A binder for this site on an ABM domain-containing protein from Pseudomonadota had to satisfy exposed backbone groups and charged side chains while also covering scattered nonpolar surface. The site ran from a helix through a loop onto neighboring strands, and polar groups buried along that path would need new partners in place of water.

Target sequence: MAAIIIAHFKAQEGKLAEMAEVFKASLGATRGFDGCIGLDVYVEESANMYTLIEEWESVAHYDAYLQWRIDTGIKEATASIIEGGWDNGVTIQRLGAKLDI

Starting nanobody (VHH) sequence: EVQLVESGGGLVQPGGSLRLSCAASGFTFSEYAMSWVRQAPGKGLEWIGRITIRGTTKYNPSLESLVTISRDNSKNTLYLQMNSLRAEDTATYYCARDNRKGIRASPLDALDVWGQGTTVTVSS

Folding the sequences together gives this model.
């Protein structure tokens, strides 16, 4: 079952433009990873935050992708641009079933 | 300049096989999924399949038994192996960079850079 992922990336003050460059350099690999159906990037300037809206073939595909990023150093590479570092400034929601209501 | 150049097309007999190549330049090839698409004379575009950055393939179900997509990241090259070719496989074959902007994009809408195509003619 397809999974919808919402990821929030809170930027450090003054780092929105630098974070956009990281997305430009890295999201090709995200979009080309096993199970990625697609994603869009949104900015909420008042919150100094990017939000990615993603569709994956399953939560398991997304979790494998995320582990690959962690194993290849994303937390360390983004420590100077994410507010409070990855563990504090990145929020990931894994949406459940789409309800017919 | 992002560029894709197909080669390997030509005339082939029914039942024959052909391998098409797509040379990529101007971008980090290993960091993008890639697709093959074809267009028969007078027909619309038909998505053939794609290959992920990790090498996993997905095919148009109607073509799955006839084609194999592979990639060689060290050569920045995408391949399409076609077997048991039929007259209806006569088409221009395009490679394309698969960049999935948006959720629920169709396979064709996901393609942001296209090659010029290479023509395959299957005639008896």

All structures were modeled, so every effect on binding is a prediction, not a measurement. Residues are numbered sequentially along each chain rather than by an antibody scheme.

At the start, the binder's CDR1 loop met target helix residues G28 and A29, while CDR2 covered target A29, G32, F33 and D34. CDR3 lay along the strands, with the backbones of its R100 and G102 hydrogen-bonded to that of target L39. Each design was compared with the template, the best sequence up to that point.

G102F left predicted binding about the same. The glycine backbone had hydrogen-bonded to target L39 and D40, whereas the phenylalanine rested against D40 without those bonds. Added packing may have offset the lost polar interactions. The template was retained.

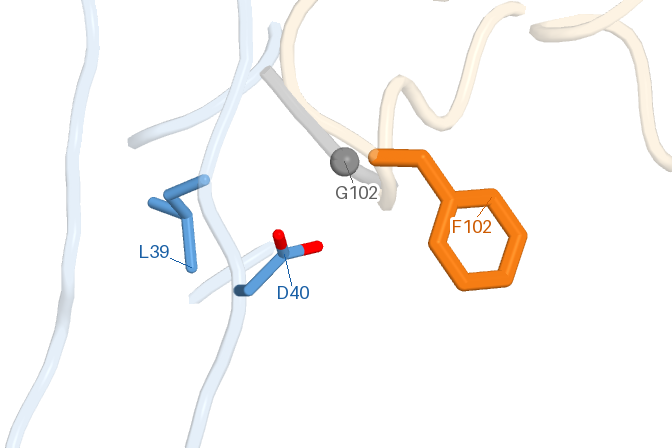
G102F is shown near target L39 and D40, with the old side chain gray, the new one orange and target residues blue. Here and below, any dashes link polar atoms that lie close in one sampled model; a bond that most other predictions lack is treated as absent in the text.

With K101P, predicted binding was weaker. This CDR3 lysine had only grazed target R31, L39 and D40, and the proline variant could not be placed reliably on the target. Proline restricts the backbone, which may have disfavored the binding conformation in this particular loop sequence.

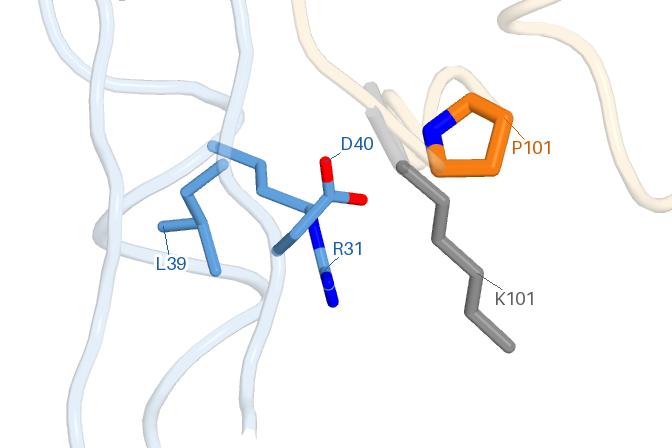
K101P is shown beside target R31, L39 and D40.

T52N, in CDR2, decreased predicted affinity. Threonine had both lain against target D34 and hydrogen-bonded to it, and asparagine gave no dependable model of the complex. Both side chains are polar, so the compact, branched shape of threonine probably mattered as well.

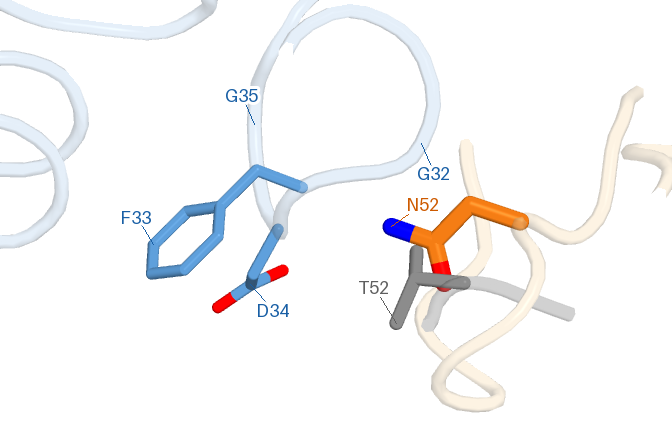
T52N appears with target G32, F33, D34 and G35.

Y32N+R54M+K101P+G102F made predicted binding much stronger. Binder F102 now packed against target I4, L39, D40, I53, E54 and E55 while keeping the backbone hydrogen bonds to L39 and D40. An aromatic ring suits such a surface because it can cover both aliphatic side chains and the carbon portions of acidic ones. Binder P101 lightly brushed target R31 and the strand from I37 to D40. Binder M54 covered target F33 and D34 as arginine had, and N32 made less contact with target G28 than tyrosine had.

Elsewhere, binder E31 gained packing on target A29, and T52 lost its packing on target F33. Binder I103 exchanged contact with target I53 for a backbone hydrogen bond to target D40. Since neither K101P nor G102F had helped alone, proline may have shaped the loop to seat the ring, although the pair was never separated from the other two changes. All four entered the new template.

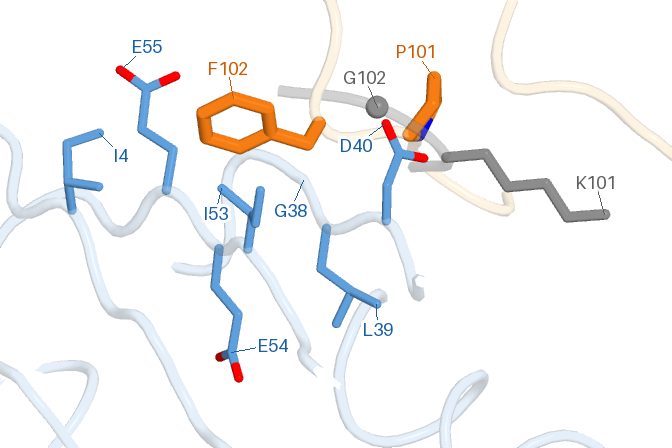
G102F and K101P are shown among target I4, G38, L39, D40, I53, E54 and E55.

E31F was predicted to be very harmful. Binder E31 had rested on target A29, with a hydrogen bond joining their backbones, and the variant had no reliable binding geometry. Phenylalanine can make the same backbone bond in principle, so the bulk of the ring or the loss of charge was the likelier cause.

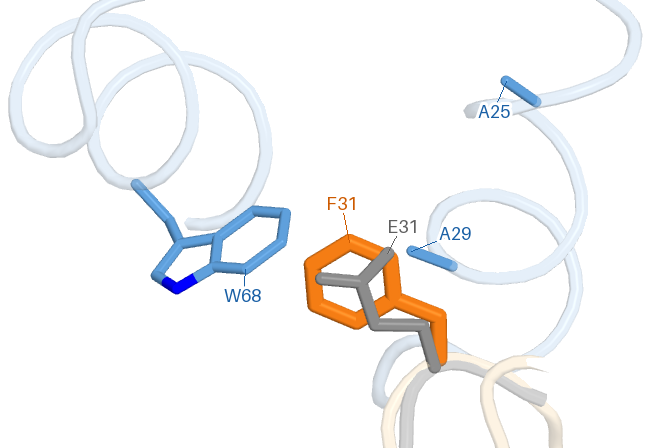
E31F appears near target A25, A29 and W68.

P101F sharply decreased predicted affinity. Proline had skimmed target R31 and the strand from I37 to D40, whereas phenylalanine leaned on R31 alone. Closer contact with that arginine apparently could not replace what proline contributed to the shape of this loop.

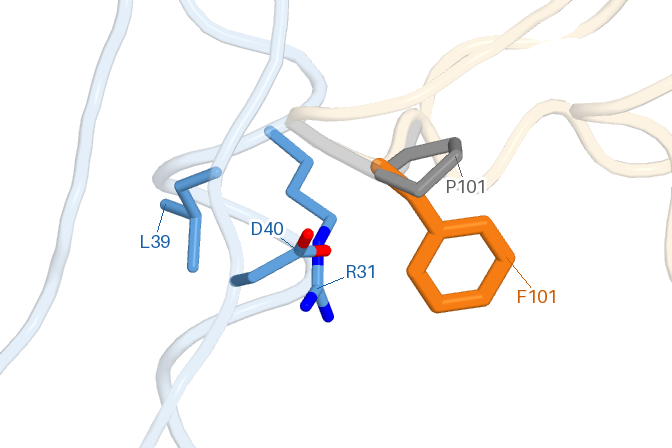
P101F is drawn with target R31, L39 and D40.

K58S increased predicted affinity and was carried into the template. The CDR2 lysine had formed a salt bridge with target E57, while serine made no persistent contact. In CDR3, R104 gained a hydrogen bond to the backbone of target I37, and I103 lost its backbone bond to target D40. An exposed salt bridge often yields little because both charges must shed water, but these contacts did not clearly explain the gain.

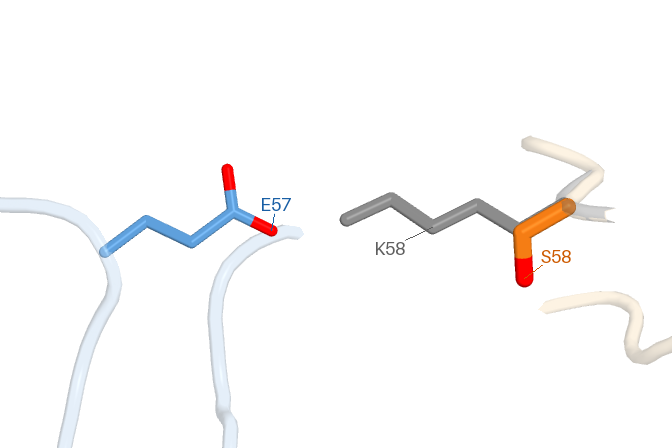
K58S is shown with target E57.

For P101W, predicted binding was far weaker. The light contacts of proline along target I37 to D40 gave way to a complex that could not be modeled with confidence. Together with P101F, this suggested that large aromatic side chains fitted this part of CDR3 poorly.

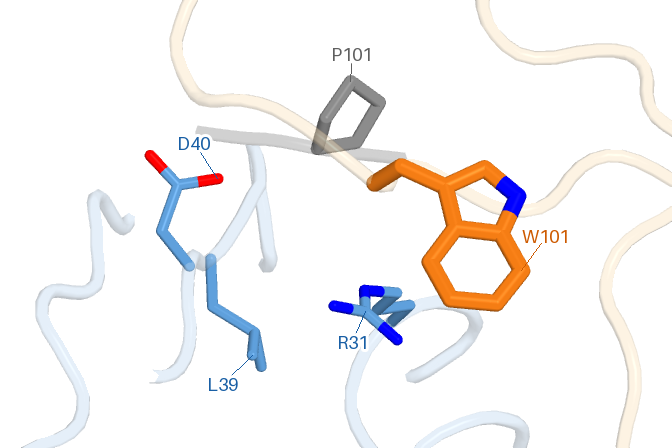
P101W appears beside target R31, L39 and D40.

T57A was predicted to be harmless but brought no clear benefit. Neither threonine nor alanine at this CDR2 position kept in contact with the target, consistent with the indifferent result. The template kept threonine.

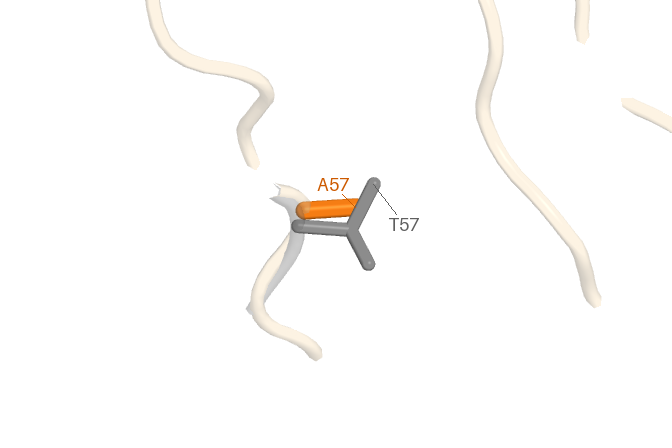
T57A is shown with no target residue close enough to be drawn.

E31Y+N32D+R50Y+R104T greatly decreased predicted affinity. In the template, binder E31 and N32 had met target A29 and, lightly, G28, while binder R50 and R104 had hydrogen-bonded to the backbones of target R31 and I37, respectively. No trustworthy placement emerged for the variant. Removing arginines that donated bonds to the target backbone was a plausible cost, as was another aromatic residue at position 31, but their effects could not be separated.

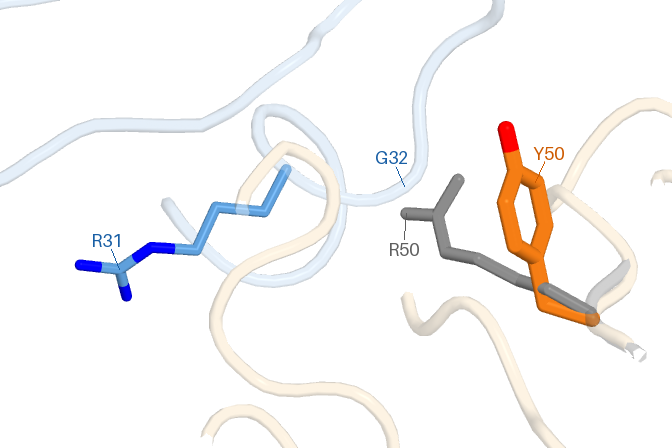
R50Y, laid onto the earlier design's pose, is shown with target R31 and G32.

R50T+T52D+I53Y+R100I made predicted binding much weaker. The original residues had together engaged target A29, the stretch from R31 to D34, and C36, I37 and L39. How the variant would sit on the target was uncertain. Aspartate at binder position 52 might have repelled target D34, and the shorter replacements for the arginines probably could not reach their backbone partners. No single substitution could be blamed.

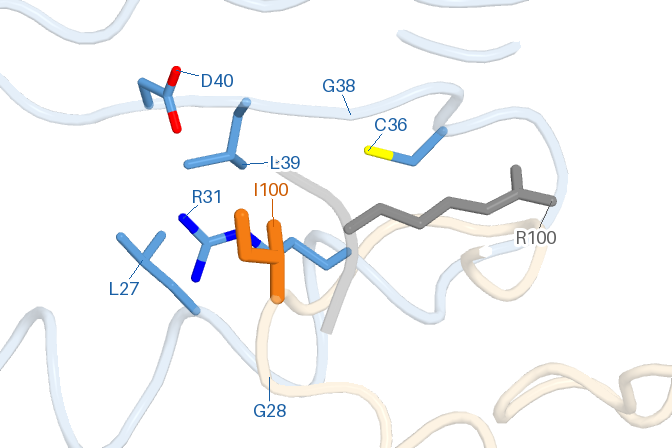
R100I is overlaid on the earlier design's pose near target residues including R31, C36, G38 and L39.

With A33N, predicted affinity fell steeply. This CDR1 alanine had only just reached target G32, and the asparagine design lacked a convincing bound arrangement. A residue with little contact can still occupy a tight space, and there may have been no room here for a larger, polar group.

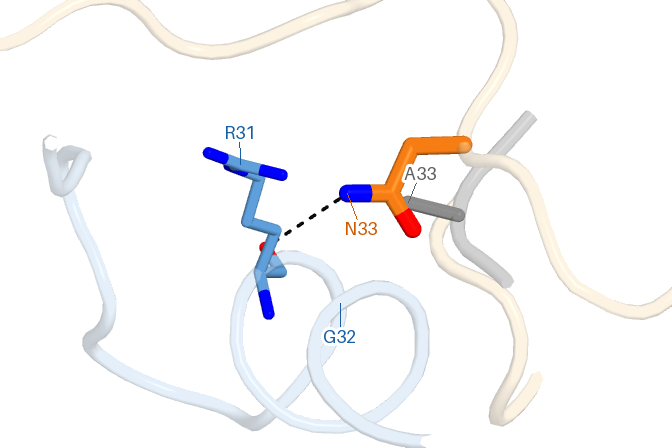
A33N is drawn beside target R31 and G32.

I53N+T56Y+P101L+F102H was predicted to be highly harmful. Binder I53 had covered target A29, G32 and F33, T56 had hydrogen-bonded to target D34, and P101 and F102 had lain on the strands. The new contacts could not be assigned reliably. Making two hydrophobic anchors more polar may have been costly, though the changes at 56 and 101 could also have contributed.

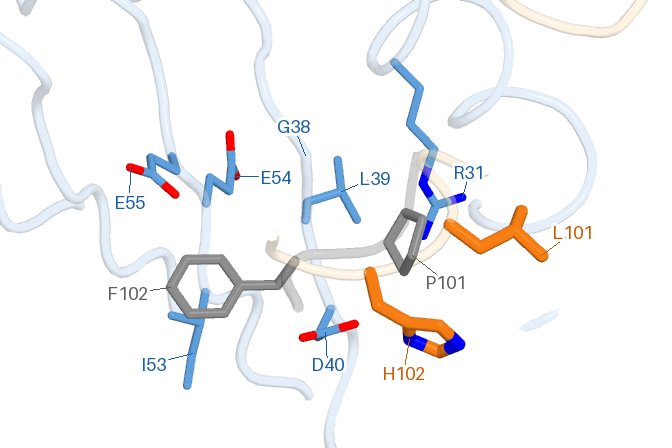
F102H and P101L appear among target R31, G38, L39, D40, I53, E54 and E55.

T52R led to far weaker predicted binding. Arginine gave up the threonine's contacts with target D34, instead lying on G32 and hydrogen-bonding to the backbones of target R31, F33 and C36. Binder M54 also lost its packing on D34. Hydrogen bonds shifted in CDR3, where R104 traded its bond to target I37 for a salt bridge with target E55. As with T52N, the close fit of threonine beside D34 seemed hard to replace, even with new polar contacts.

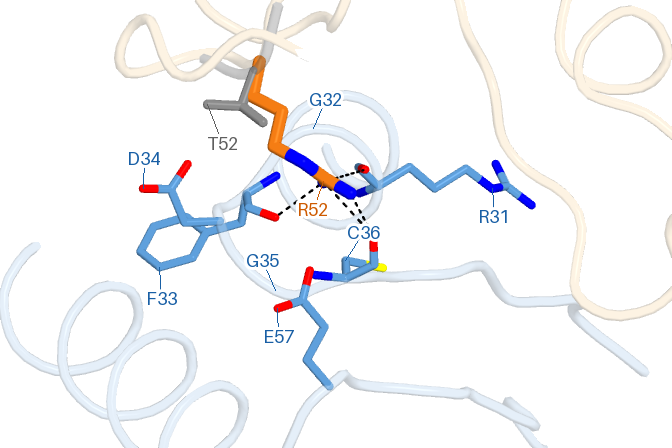
T52R is shown with target R31 through C36 and E57.

I103H was predicted to be helpful, and histidine joined the template. Isoleucine had made only marginal contact with target D40, and histidine had no consistent partner. A more polar residue may have suited an exposed spot in CDR3, but the contacts left the improvement unexplained.

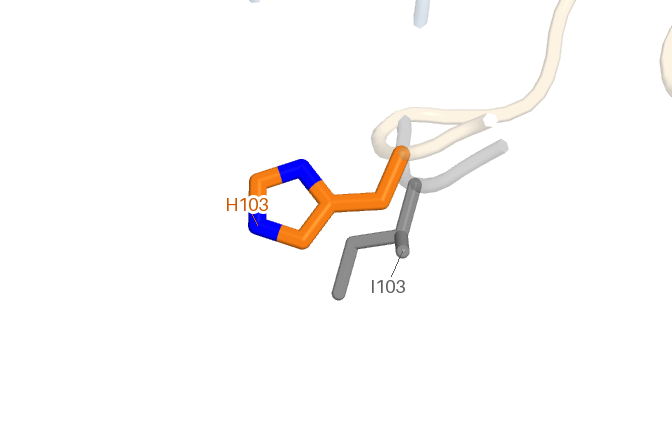
I103H appears with no target residue near enough to be drawn.

N32L decreased predicted affinity. Leucine pressed against target G28, which asparagine had merely brushed, while neighboring binder E31 lost its packing on target A29. Closer contact at one point on the helix may therefore have disturbed the fit next to it.

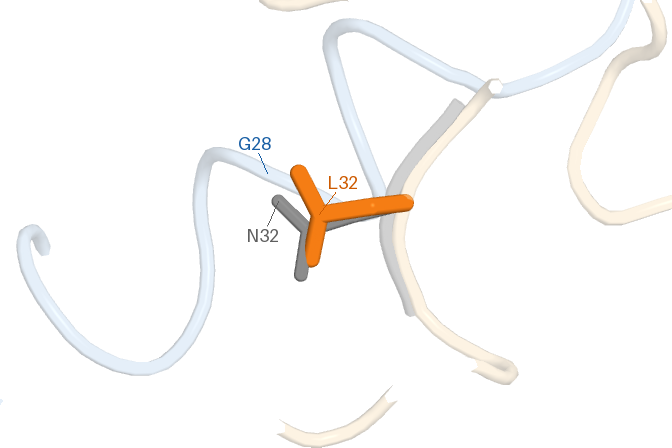
N32L is drawn next to target G28.

After I53S, predicted binding was much weaker. The binder's isoleucine had covered target A29, G32 and F33 and shared a backbone hydrogen bond with G32, whereas serine yielded no well-defined complex. A small hydroxyl-bearing side chain probably could not cover this nonpolar patch at the end of the helix.

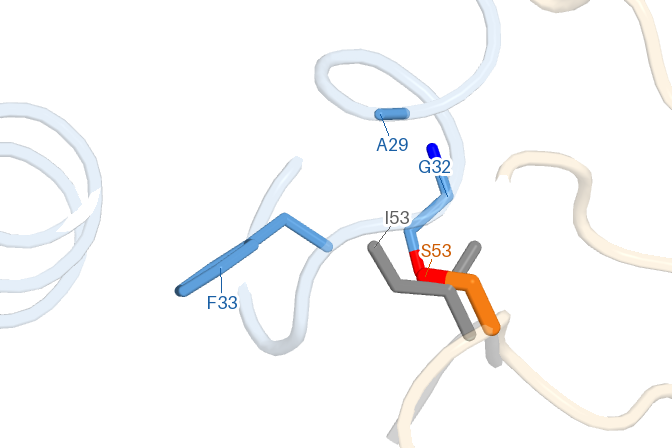
I53S, laid onto the earlier design's pose, is shown with target A29, G32 and F33.

R100N caused a large decrease in predicted affinity. The arginine had hydrogen-bonded through its backbone to target R31 and L39, rested on I37 and reached the backbone of C36 with its side chain. The variant's position on the target was unresolved. Asparagine, like the isoleucine tried earlier, lacks a long carbon stem ending in a charged donor group, a combination this position appeared to need.

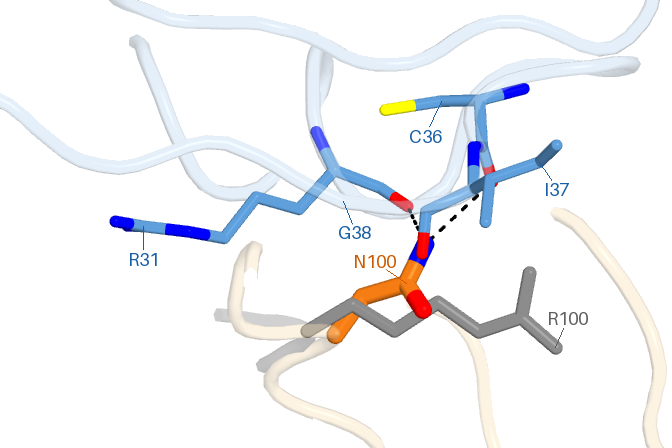
R100N appears with target R31, C36, I37 and G38.

The best design overall was Y32N+R54M+K58S+K101P+G102F+I103H, with a confidently modeled interface and much stronger predicted binding than the starting nanobody.

Final sequence: EVQLVESGGGLVQPGGSLRLSCAASGFTFSENAMSWVRQAPGKGLEWIGRITIMGTTSYNPSLESLVTISRDNSKNTLYLQMNSLRAEDTATYYCARDNRPFHRASPLDALDVWGQGTTVTVSS

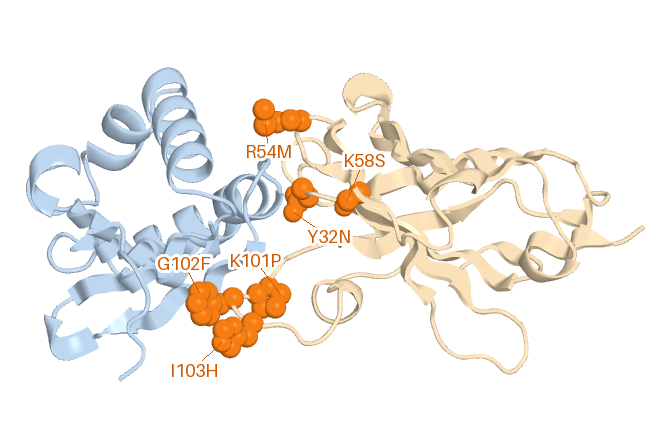
The whole final complex is shown with the target pale blue, the binder pale orange and side chains that differ from the start as orange spheres.

The predictions favored a binder that combined hydrogen bonds to the target backbone with two hydrophobic anchors. One was binder I53, an aliphatic side chain over target A29, G32 and F33. The other was binder F102, an aromatic ring over the strands around target I4, L39 and I53, which became seated when introduced together with P101, N32 and M54. The long donor side chains of binder R50, R100 and R104 reached the backbones of target R31, C36 and I37, with the clearest evidence for R100, and binder N99 also hydrogen-bonded to target R31. Around target D34, the favored design offered the small hydroxyl-bearing T52 and T56, with M54 packed alongside.

The predictions argued against aromatic residues at binder positions 31 and 101, leucine at 32, enlarging A33 or T52, making I53 small and polar, and shortening R100. At the margins they favored serine at 58 and histidine at 103, although neither kept steady contact with the target. Throughout, preserving the fit of the anchors and the backbone hydrogen bonds appeared to matter more than adding contacts.